# Shaping a nanobody against a Thalassotalea DUF7793 protein

The surface this nanobody covers is a patch of helices bordered by a β-strand, on a DUF7793 domain-containing protein from Thalassotalea. All structures and binding effects described here come from computation, not measurement.

Target sequence, possibly one domain of the protein: MIQNQHGCVHIECQGNIIIATLTGAFNDLGANTYAQGVEKVVESFHENKYAILVDNTKLEGGTPEAYQIVEQHNQWLNSTSLVAKAFVVRSEVTTNLIKSLSPSVNQQTTKSFNEKSEAMKWLQTLLK

Starting nanobody: QVQLQESGGGLVQAGGSLRLSCAASGSDFIFDEMGWYRQAPGKLRELVAAIKVGGSTKYADSVKGRFTISRDNAKNTVYLQMNSLKAEDTAVYYCNAWRMANGVLDVYWGQGTQVTVSS

This is the structural model for those sequences.
Amino acid sequence: MIQNQHGCVHIECQGNIIIATLTGAFNDLGANTYAQGVEKVVESFHENKYAILVDNTKLEGGTPEAYQIVEQHNQWLNSTSLVAKAFVVRSEVTTNLIKSLSPSVNQQTTKSFNEKSEAMKWLQTLLK
Amino acid sequence: QVQLQESGGGLVQAGGSLRLSCAASGSDFIFDEMGWYRQAPGKLRELVAAIKVGGSTKYADSVKGRFTISRDNAKNTVYLQMNSLKAEDTAVYYCNAWRMANGVLDVYWGQGTQVTVSS
């Protein structure tokens, strides 16, 4: 777990599924940590298909600069072998806000879930 | 608690040189990658250079040929030698380090050191 004064990011992998957990309010440092961390893991998959689960259940928001970084990150992801992204959220409002502030997400196959286990099952099915 | 501490920043004339250092404390392991990012006022933080534990490096296009990254694993320290400095290099420079262990990616950031390049 990475702790800093600008949001917390935890990134792990299970097979070719990247699991990112975002906690707190994010500025440019926290957003860059998330983006660069995910991109480093993606690079380790080399051109193989992969998926992302983003756990946003404890996300408290972000600055305009943070969302600019997330949008650049999503543009980059759209040039990779990403199969799908699952959002784990308490409310669809969170997912809708993310899609509004990062339009490049709309080019991805995405789905929102209330439970992490259901998100994992969905991603595992799509990676087969 | 892992802490990264940058040093070596300051004011320098264009064409001059600076050497940044970043020492890690509080870890008994070697990081998979260490690197430097920078952020100028009003701009996003951008990668400057990174070096993996095995010695492979990468650089932003804007600094290739002028900056050299190196690391000393025994001291858990990464260095950035900055030559032929330009006004555009003015920024806060942040050290970072990454470790993948047991399927978990950890990242650490320093607090930053100011580099100012005057004409």
């Amino acid at each position: 777990m990475i702790q800093n004064q600008h949001g917390c990011v935890h990134i792990e992998c299970q097979g070719n599924i990247i699991i990112a957990t975002l906690t707190g309010a994010f500025n440019d440092l926290g957003a860059n940590t998330y983006a660069q961390g995910v991109e480093k893991v993606v690079e380790s998959f080399h051109e193989n298909k992969y998926a992302i689960l983003v756990d946003n259940t404890k996300l408290e928001g972000g600055t305009p600069e943070a969302y600019q970084i997330v949008e650049q990150h999503n543009q980059w992801l759209n040039s990779t072998s990403l199969v799908a992204k699952a959002f784990v959220v308490r409310s669809e409002v969170t997912t809708n806000l993310i899609k509004s502030l990062s339009p490049s997400v709309n080019q991805q196959t995405t789905k929102s879930f209330n439970e992490k286990s259901e998100a994992m099952k969905w991603l595992q099915t799509l990676l087969k | 608690q892992v802490q990264l501490q940058e040093s070596g920043g300051g004011l320098v004339q264009a064409g001059g040189s600076l050497r940044l250092s970043c020492a890690a404390s509080g870890s008994d392991f070697i990081f998979d990658e260490m690197g430097w990012y920078r952020q100028a006022p009003g701009k996003l933080r951008e990668l400057v250079a990174a070096i993996k534990v095995g010695g492979s490096t990468k650089y932003a296009d804007s600094v290739k040929g002028r900056f050299t990254i190196s690391r000393d694993n025994a001291k858990n320290t990464v260095y950035l030698q900055m030559n032929s400095l330009k006004a555009e290099d003015t920024a806060v420079y942040y050290c970072n380090a990454w470790r993948m262990a047991n399927g978990v990616l950890d990242v650490y950031w320093g607090q930053g050191t100011q580099v100012t390049v005057s004409s």

Numbering runs sequentially along each chain rather than following an antibody scheme. The binder's CDR3 loop pairs with the target's strand through backbone hydrogen bonds, G103 to target C13 and L105 to target I11. On the helices, CDR3 residues W98, M100 and V107 rest against target K40, V41 and T33, respectively. Binder E33, in CDR1, forms a salt bridge with target K40, and the framework covers more of the helical face.

Each variant is made from, and compared with, the reference: the best design so far, initially the starting nanobody.

Variant 1. L105→Y replaces the CDR3 leucine whose side chain lies against target I11 and G37. Computationally, this binder compares very unfavorably with the reference. No reliable binding pose emerges, so the reason must be inferred: the ring may fit poorly between strand and helix.

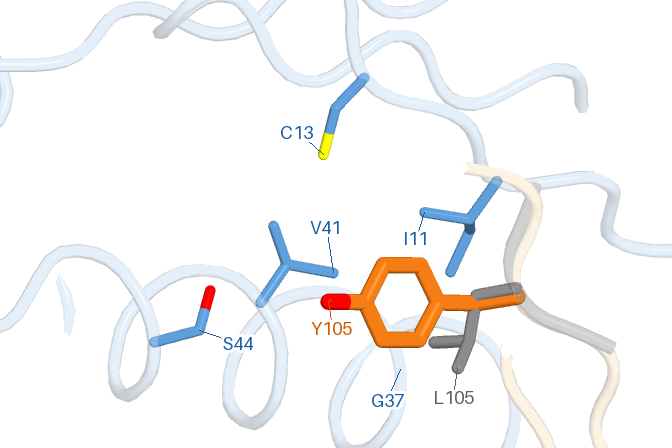
L105→Y, with the old side chain in gray, the new one in orange, and target I11, C13, G37, V41 and S44 in blue. The close-ups each come from a single predicted structure, whose polar contacts are dashed; the text follows the consensus of the predictions, so the two can differ.

Variant 2. L105→W puts tryptophan at the same contact with target I11 and G37. Following this mutation, predicted binding is far weaker. Again the binder cannot be placed with confidence. Since tryptophan is amply hydrophobic, size or shape is the likelier problem.

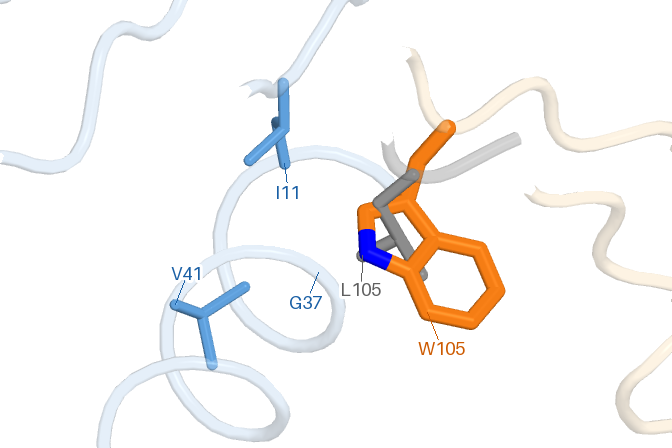
L105→W beside target I11, G37 and V41.

Variant 3. E33→Q + L105→Q neutralizes the CDR1 partner of target K40 and makes the side chain facing target I11 and G37 polar. Against the reference, the pair likely loses heavily on binding. There is no dependable pose to inspect. Either losing a salt bridge or burying an amide could be costly, and this variant cannot separate the two.

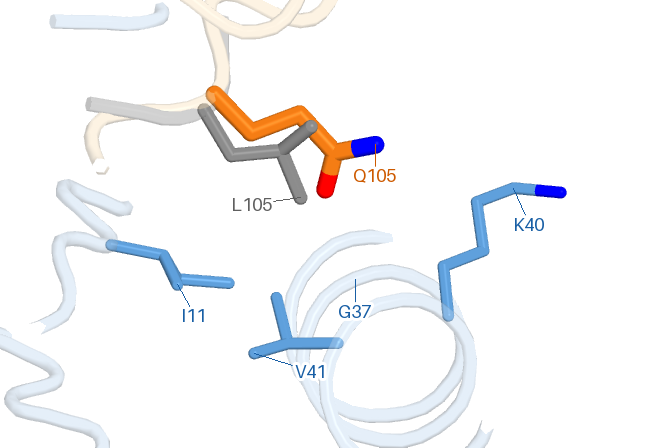
L105→Q, overlaid on the reference pose, with target I11, G37, K40 and V41.

Variant 4. V104→L + V107→A changes two CDR3 valines, the first touching target H10 and E12, the second target T33. Predicted affinity is about the same, and the reference stays. L104 keeps the H10 contact, while A107 only grazes T33, which binder W98 now reaches. Both positions seem to tolerate modest aliphatic changes, although opposing effects could be cancelling.

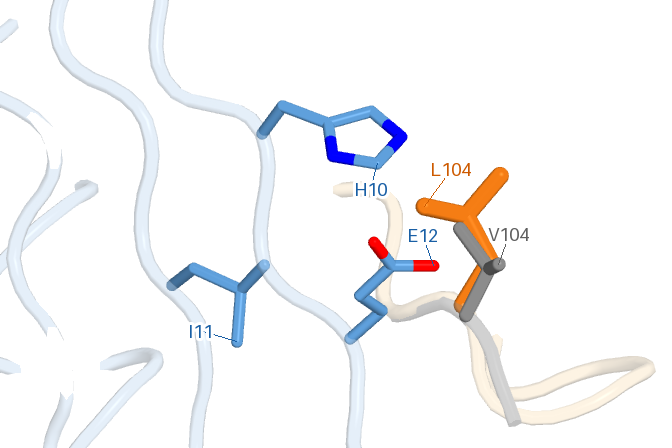
V104→L beside target H10, I11 and E12.

Variant 5. W98→L + V107→Y removes the CDR3 ring lying against target K40 and adds one where valine meets target T33. In the computation, this binder compares unfavorably with the reference. Its pose is uncertain. Leucine may cover the lysine less well, or tyrosine may crowd the helix.

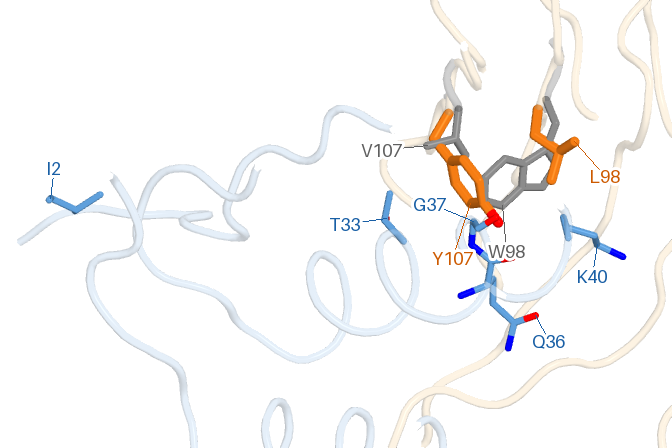
W98→L + V107→Y with target I2, T33, Q36, G37 and K40.

Variant 6. D106→V replaces a CDR3 aspartate that has no consistent contact with the target. After this mutation, the binder is predicted to bind far more weakly. No trustworthy pose results, and direct contacts do not explain the loss. The aspartate may help the loop hold its binding shape.

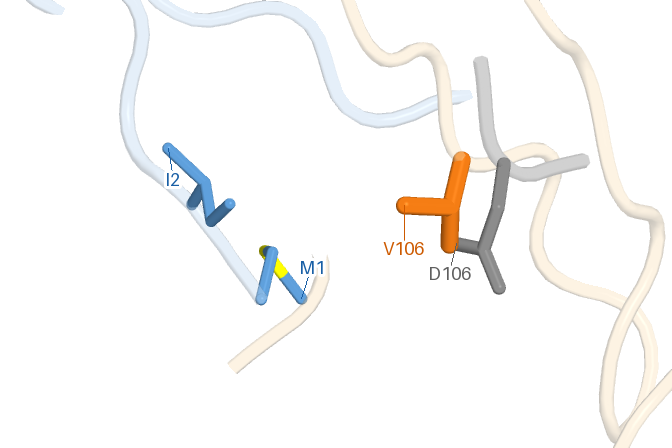
D106→V with target M1 and I2.

Variant 7. G103→L + L105→K alters both strand-pairing residues of CDR3: the glycine bonded to target C13, and the leucine bonded to target I11 and resting on G37. The pair likely loses to the reference by a wide margin. The complex cannot be modelled reliably. Burying lysine's charge in a nonpolar spot is a plausible cause, though leucine at 103 may contribute.

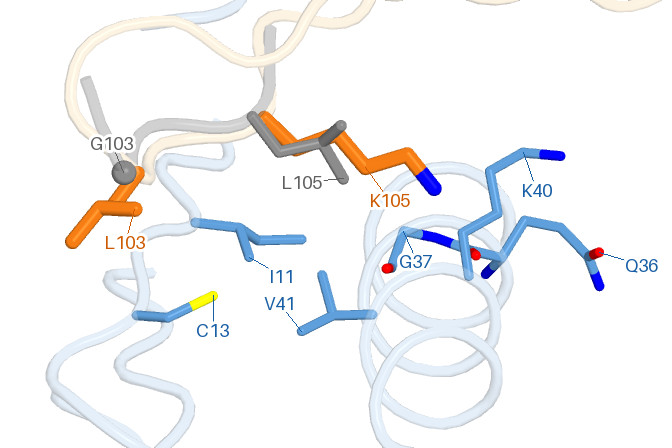
G103→L + L105→K, overlaid on the reference pose, with target I11, C13, Q36, G37, K40 and V41.

Variant 8. W98→E + V107→W puts an acid in place of the ring on target K40, and a large ring in place of the valine on target T33. Computed affinity declines sharply. No convincing pose appears. Glutamate could in principle pair with lysine, but that may not repay the lost aromatic surface or the added bulk at 107.

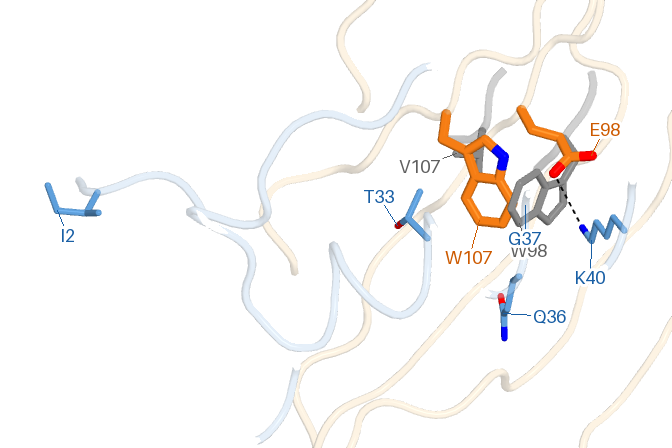
W98→E + V107→W with target I2, T33, Q36, G37 and K40.

Variant 9. V104→S + D106→G shrinks both the valine touching target H10 and E12 and the aspartate that lacks a steady partner. Computationally, the variant binds less well than the reference. S104 merely brushes target H10, I11 and E12, and G106 makes no lasting contact. Reduced packing, a floppier loop, or both could be responsible.

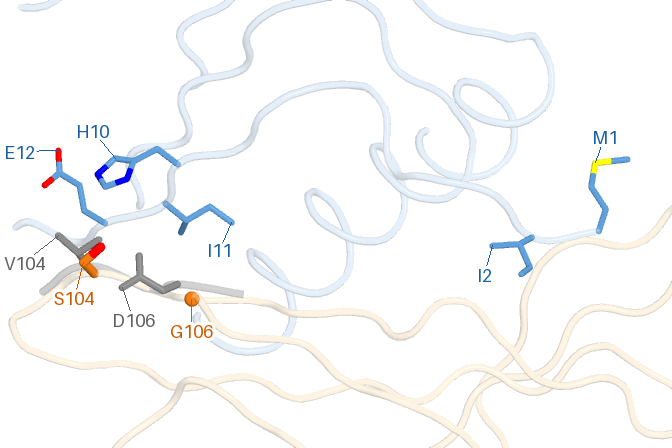
V104→S + D106→G with target M1, I2, H10, I11 and E12.

Variant 10. G103→A + Y108→W adds a methyl group to the residue bonded to target C13 and enlarges a CDR3 aromatic that has no stable target contact. Following these mutations, predicted binding is stronger, and the variant becomes the reference. A103 keeps the backbone bond, W108 finds no steady partner, and binder V107 loses its packing on target T33. These contacts do not explain the gain, though either mutation might steady the loop.

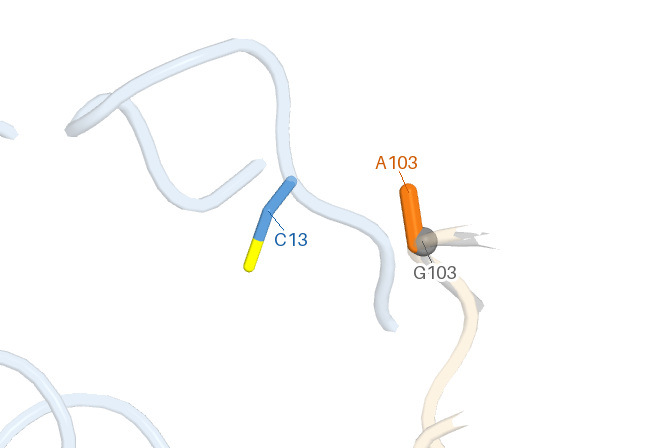
G103→A beside target C13.

Variant 11. L105→Y now joins A103 and W108, again replacing the leucine against target I11 and G37. Against the new reference, it likely loses badly on binding. Y105 keeps the backbone bond and both packing partners, and also reaches target K40, while binder V107 regains target T33. However, binder E33 stops packing on K40, and binder Y37 and W98 stop packing on target Q36. The ring seems to make room for itself at its neighbors' expense.

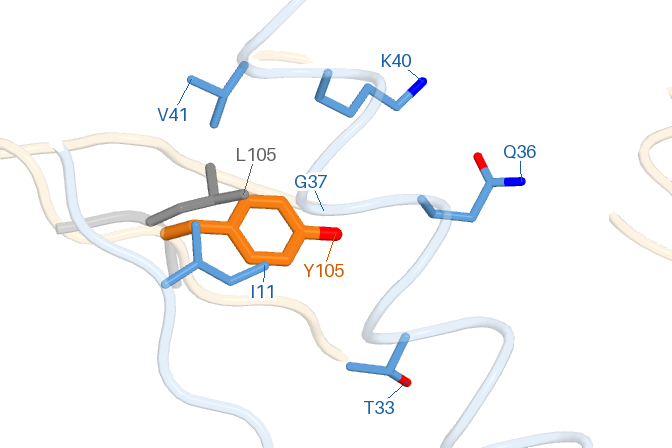
L105→Y with target I11, T33, Q36, G37, K40 and V41.

Variant 12. A103→N + L105→I places an amide on the residue bonded to target C13 and swaps the leucine on target I11 and G37 for its isomer. Predicted affinity declines, so the reference stands. Both backbone bonds persist, but I105 touches target V41 instead of G37. Binder V107 regains target T33, while binder E33 and R45 lose their packing on target K40 and L29, respectively. Isoleucine branches nearer the backbone and may seat differently, although neither mutation is tested alone.

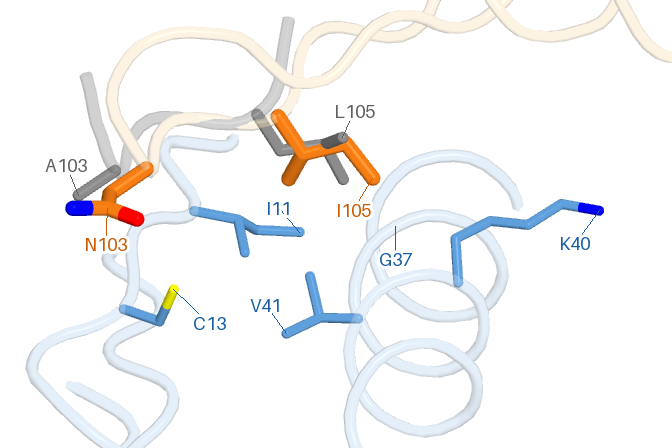
A103→N + L105→I with target I11, C13, G37, K40 and V41.

Variant 13. W98→Y + A103→N trims the ring that, in this reference, spans target Q36, G37 and K40, and puts asparagine opposite target C13. Computationally, this binder compares very favorably with the reference and replaces it. Y98 lies on Q36 and K40, and N103 keeps the backbone bond. Binder L105 now also reaches target K40 and V41, and framework R45 moves from target L29 to N32. A smaller ring may let the leucine settle closer to the helix, but the credit belongs to the pair.

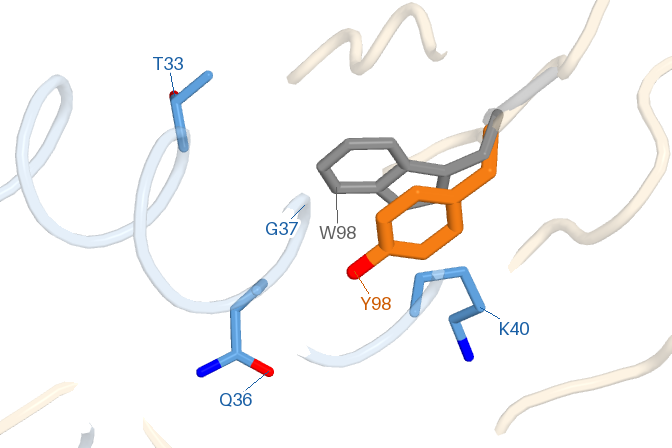
W98→Y with target T33, Q36, G37 and K40.

Variant 14. Y98→W + N103→G restores the starting residues at the contact with target Q36 and K40 and at the bond to target C13, keeping W108. With these reversions, the binder is expected to bind far more weakly. The pose shifts: W98 again covers target G37, and binder R45 returns from target N32 to L29. Binder L105 loses target K40, and V107 loses target T33. This fits the idea that tryptophan competes with the leucine for space, though glycine's flexibility may also matter.

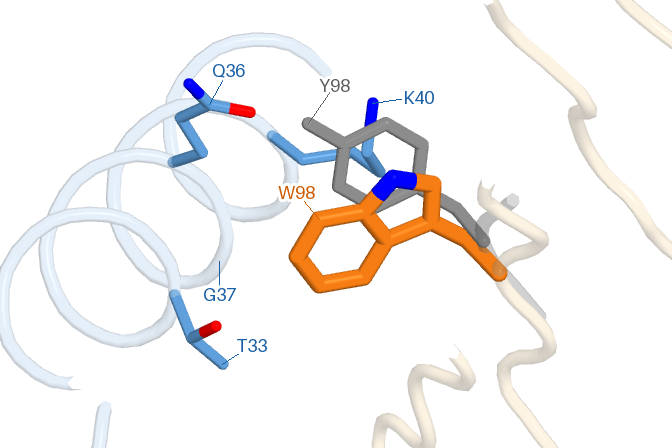
Y98→W with target T33, Q36, G37 and K40.

Variant 15. Y98→F, made on variant 13, removes only the hydroxyl from the ring against target Q36 and K40. It likely wins on binding and is kept. F98 has the same partners, so the contacts alone do not explain the gain. Perhaps the hydroxyl pays a cost for leaving water without earning a good hydrogen bond in return.

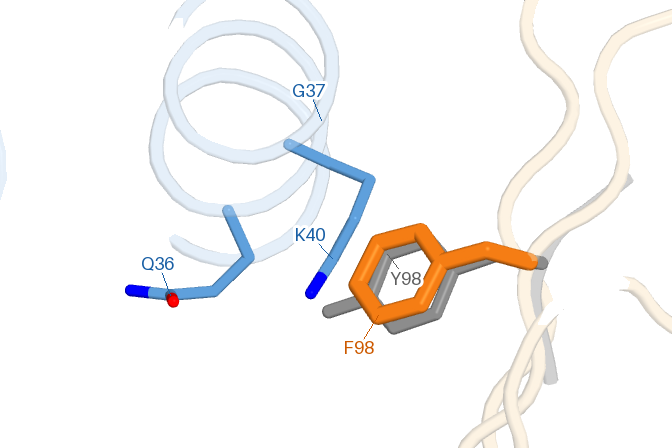
Y98→F beside target Q36, G37 and K40.

The best design overall is variant 15. It carries W98→F + G103→N + Y108→W relative to the start, with far better predicted binding and a confidently modelled interface.

Final nanobody: QVQLQESGGGLVQAGGSLRLSCAASGSDFIFDEMGWYRQAPGKLRELVAAIKVGGSTKYADSVKGRFTISRDNAKNTVYLQMNSLKAEDTAVYYCNAFRMANNVLDVWWGQGTQVTVSS

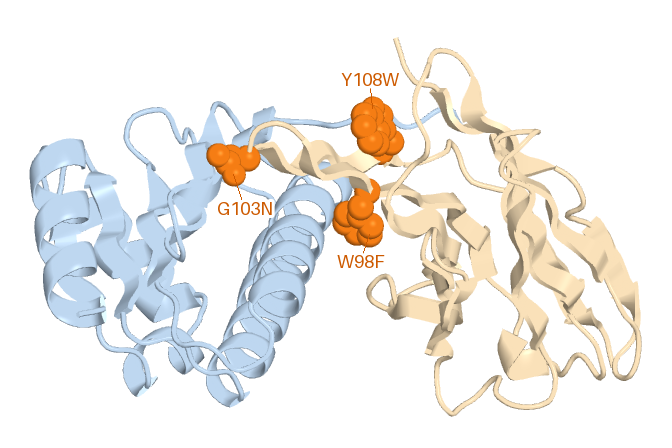
The final complex, with the target in pale blue, the binder in pale orange, and side chains that differ from the start as orange spheres.

For this target, the predictions favor a CDR3 that pairs its backbone with target I11 and C13 while fitting closely against the adjacent helix. Leucine is preferred at binder position 105, among target I11, G37, K40 and V41. At 98, a single aromatic ring suits target Q36 and K40, with phenylalanine ahead of tyrosine. N103 and W108 belong to the favored combination, but their individual contributions are unresolved.

Around this core, the favored design keeps small aliphatic side chains at 104 and 107, M100 against target V41, and salt bridges from binder E33 and K58 to target K40 and E43. Framework Y37 and W109 hydrogen-bond to target Q36 and T33, while L44 covers target Q68, I69 and Q72. Most of these supporting positions are never varied, so their best side chains are unknown.

The predictions argue most directly against large aromatics at 105 and valine in place of D106, even though that aspartate has no steady target contact. On the weaker evidence of paired mutations, they also disfavor polar, charged or β-branched residues at 105, trading the ring at 98 for one at 107, and shrinking 104 and 106 together.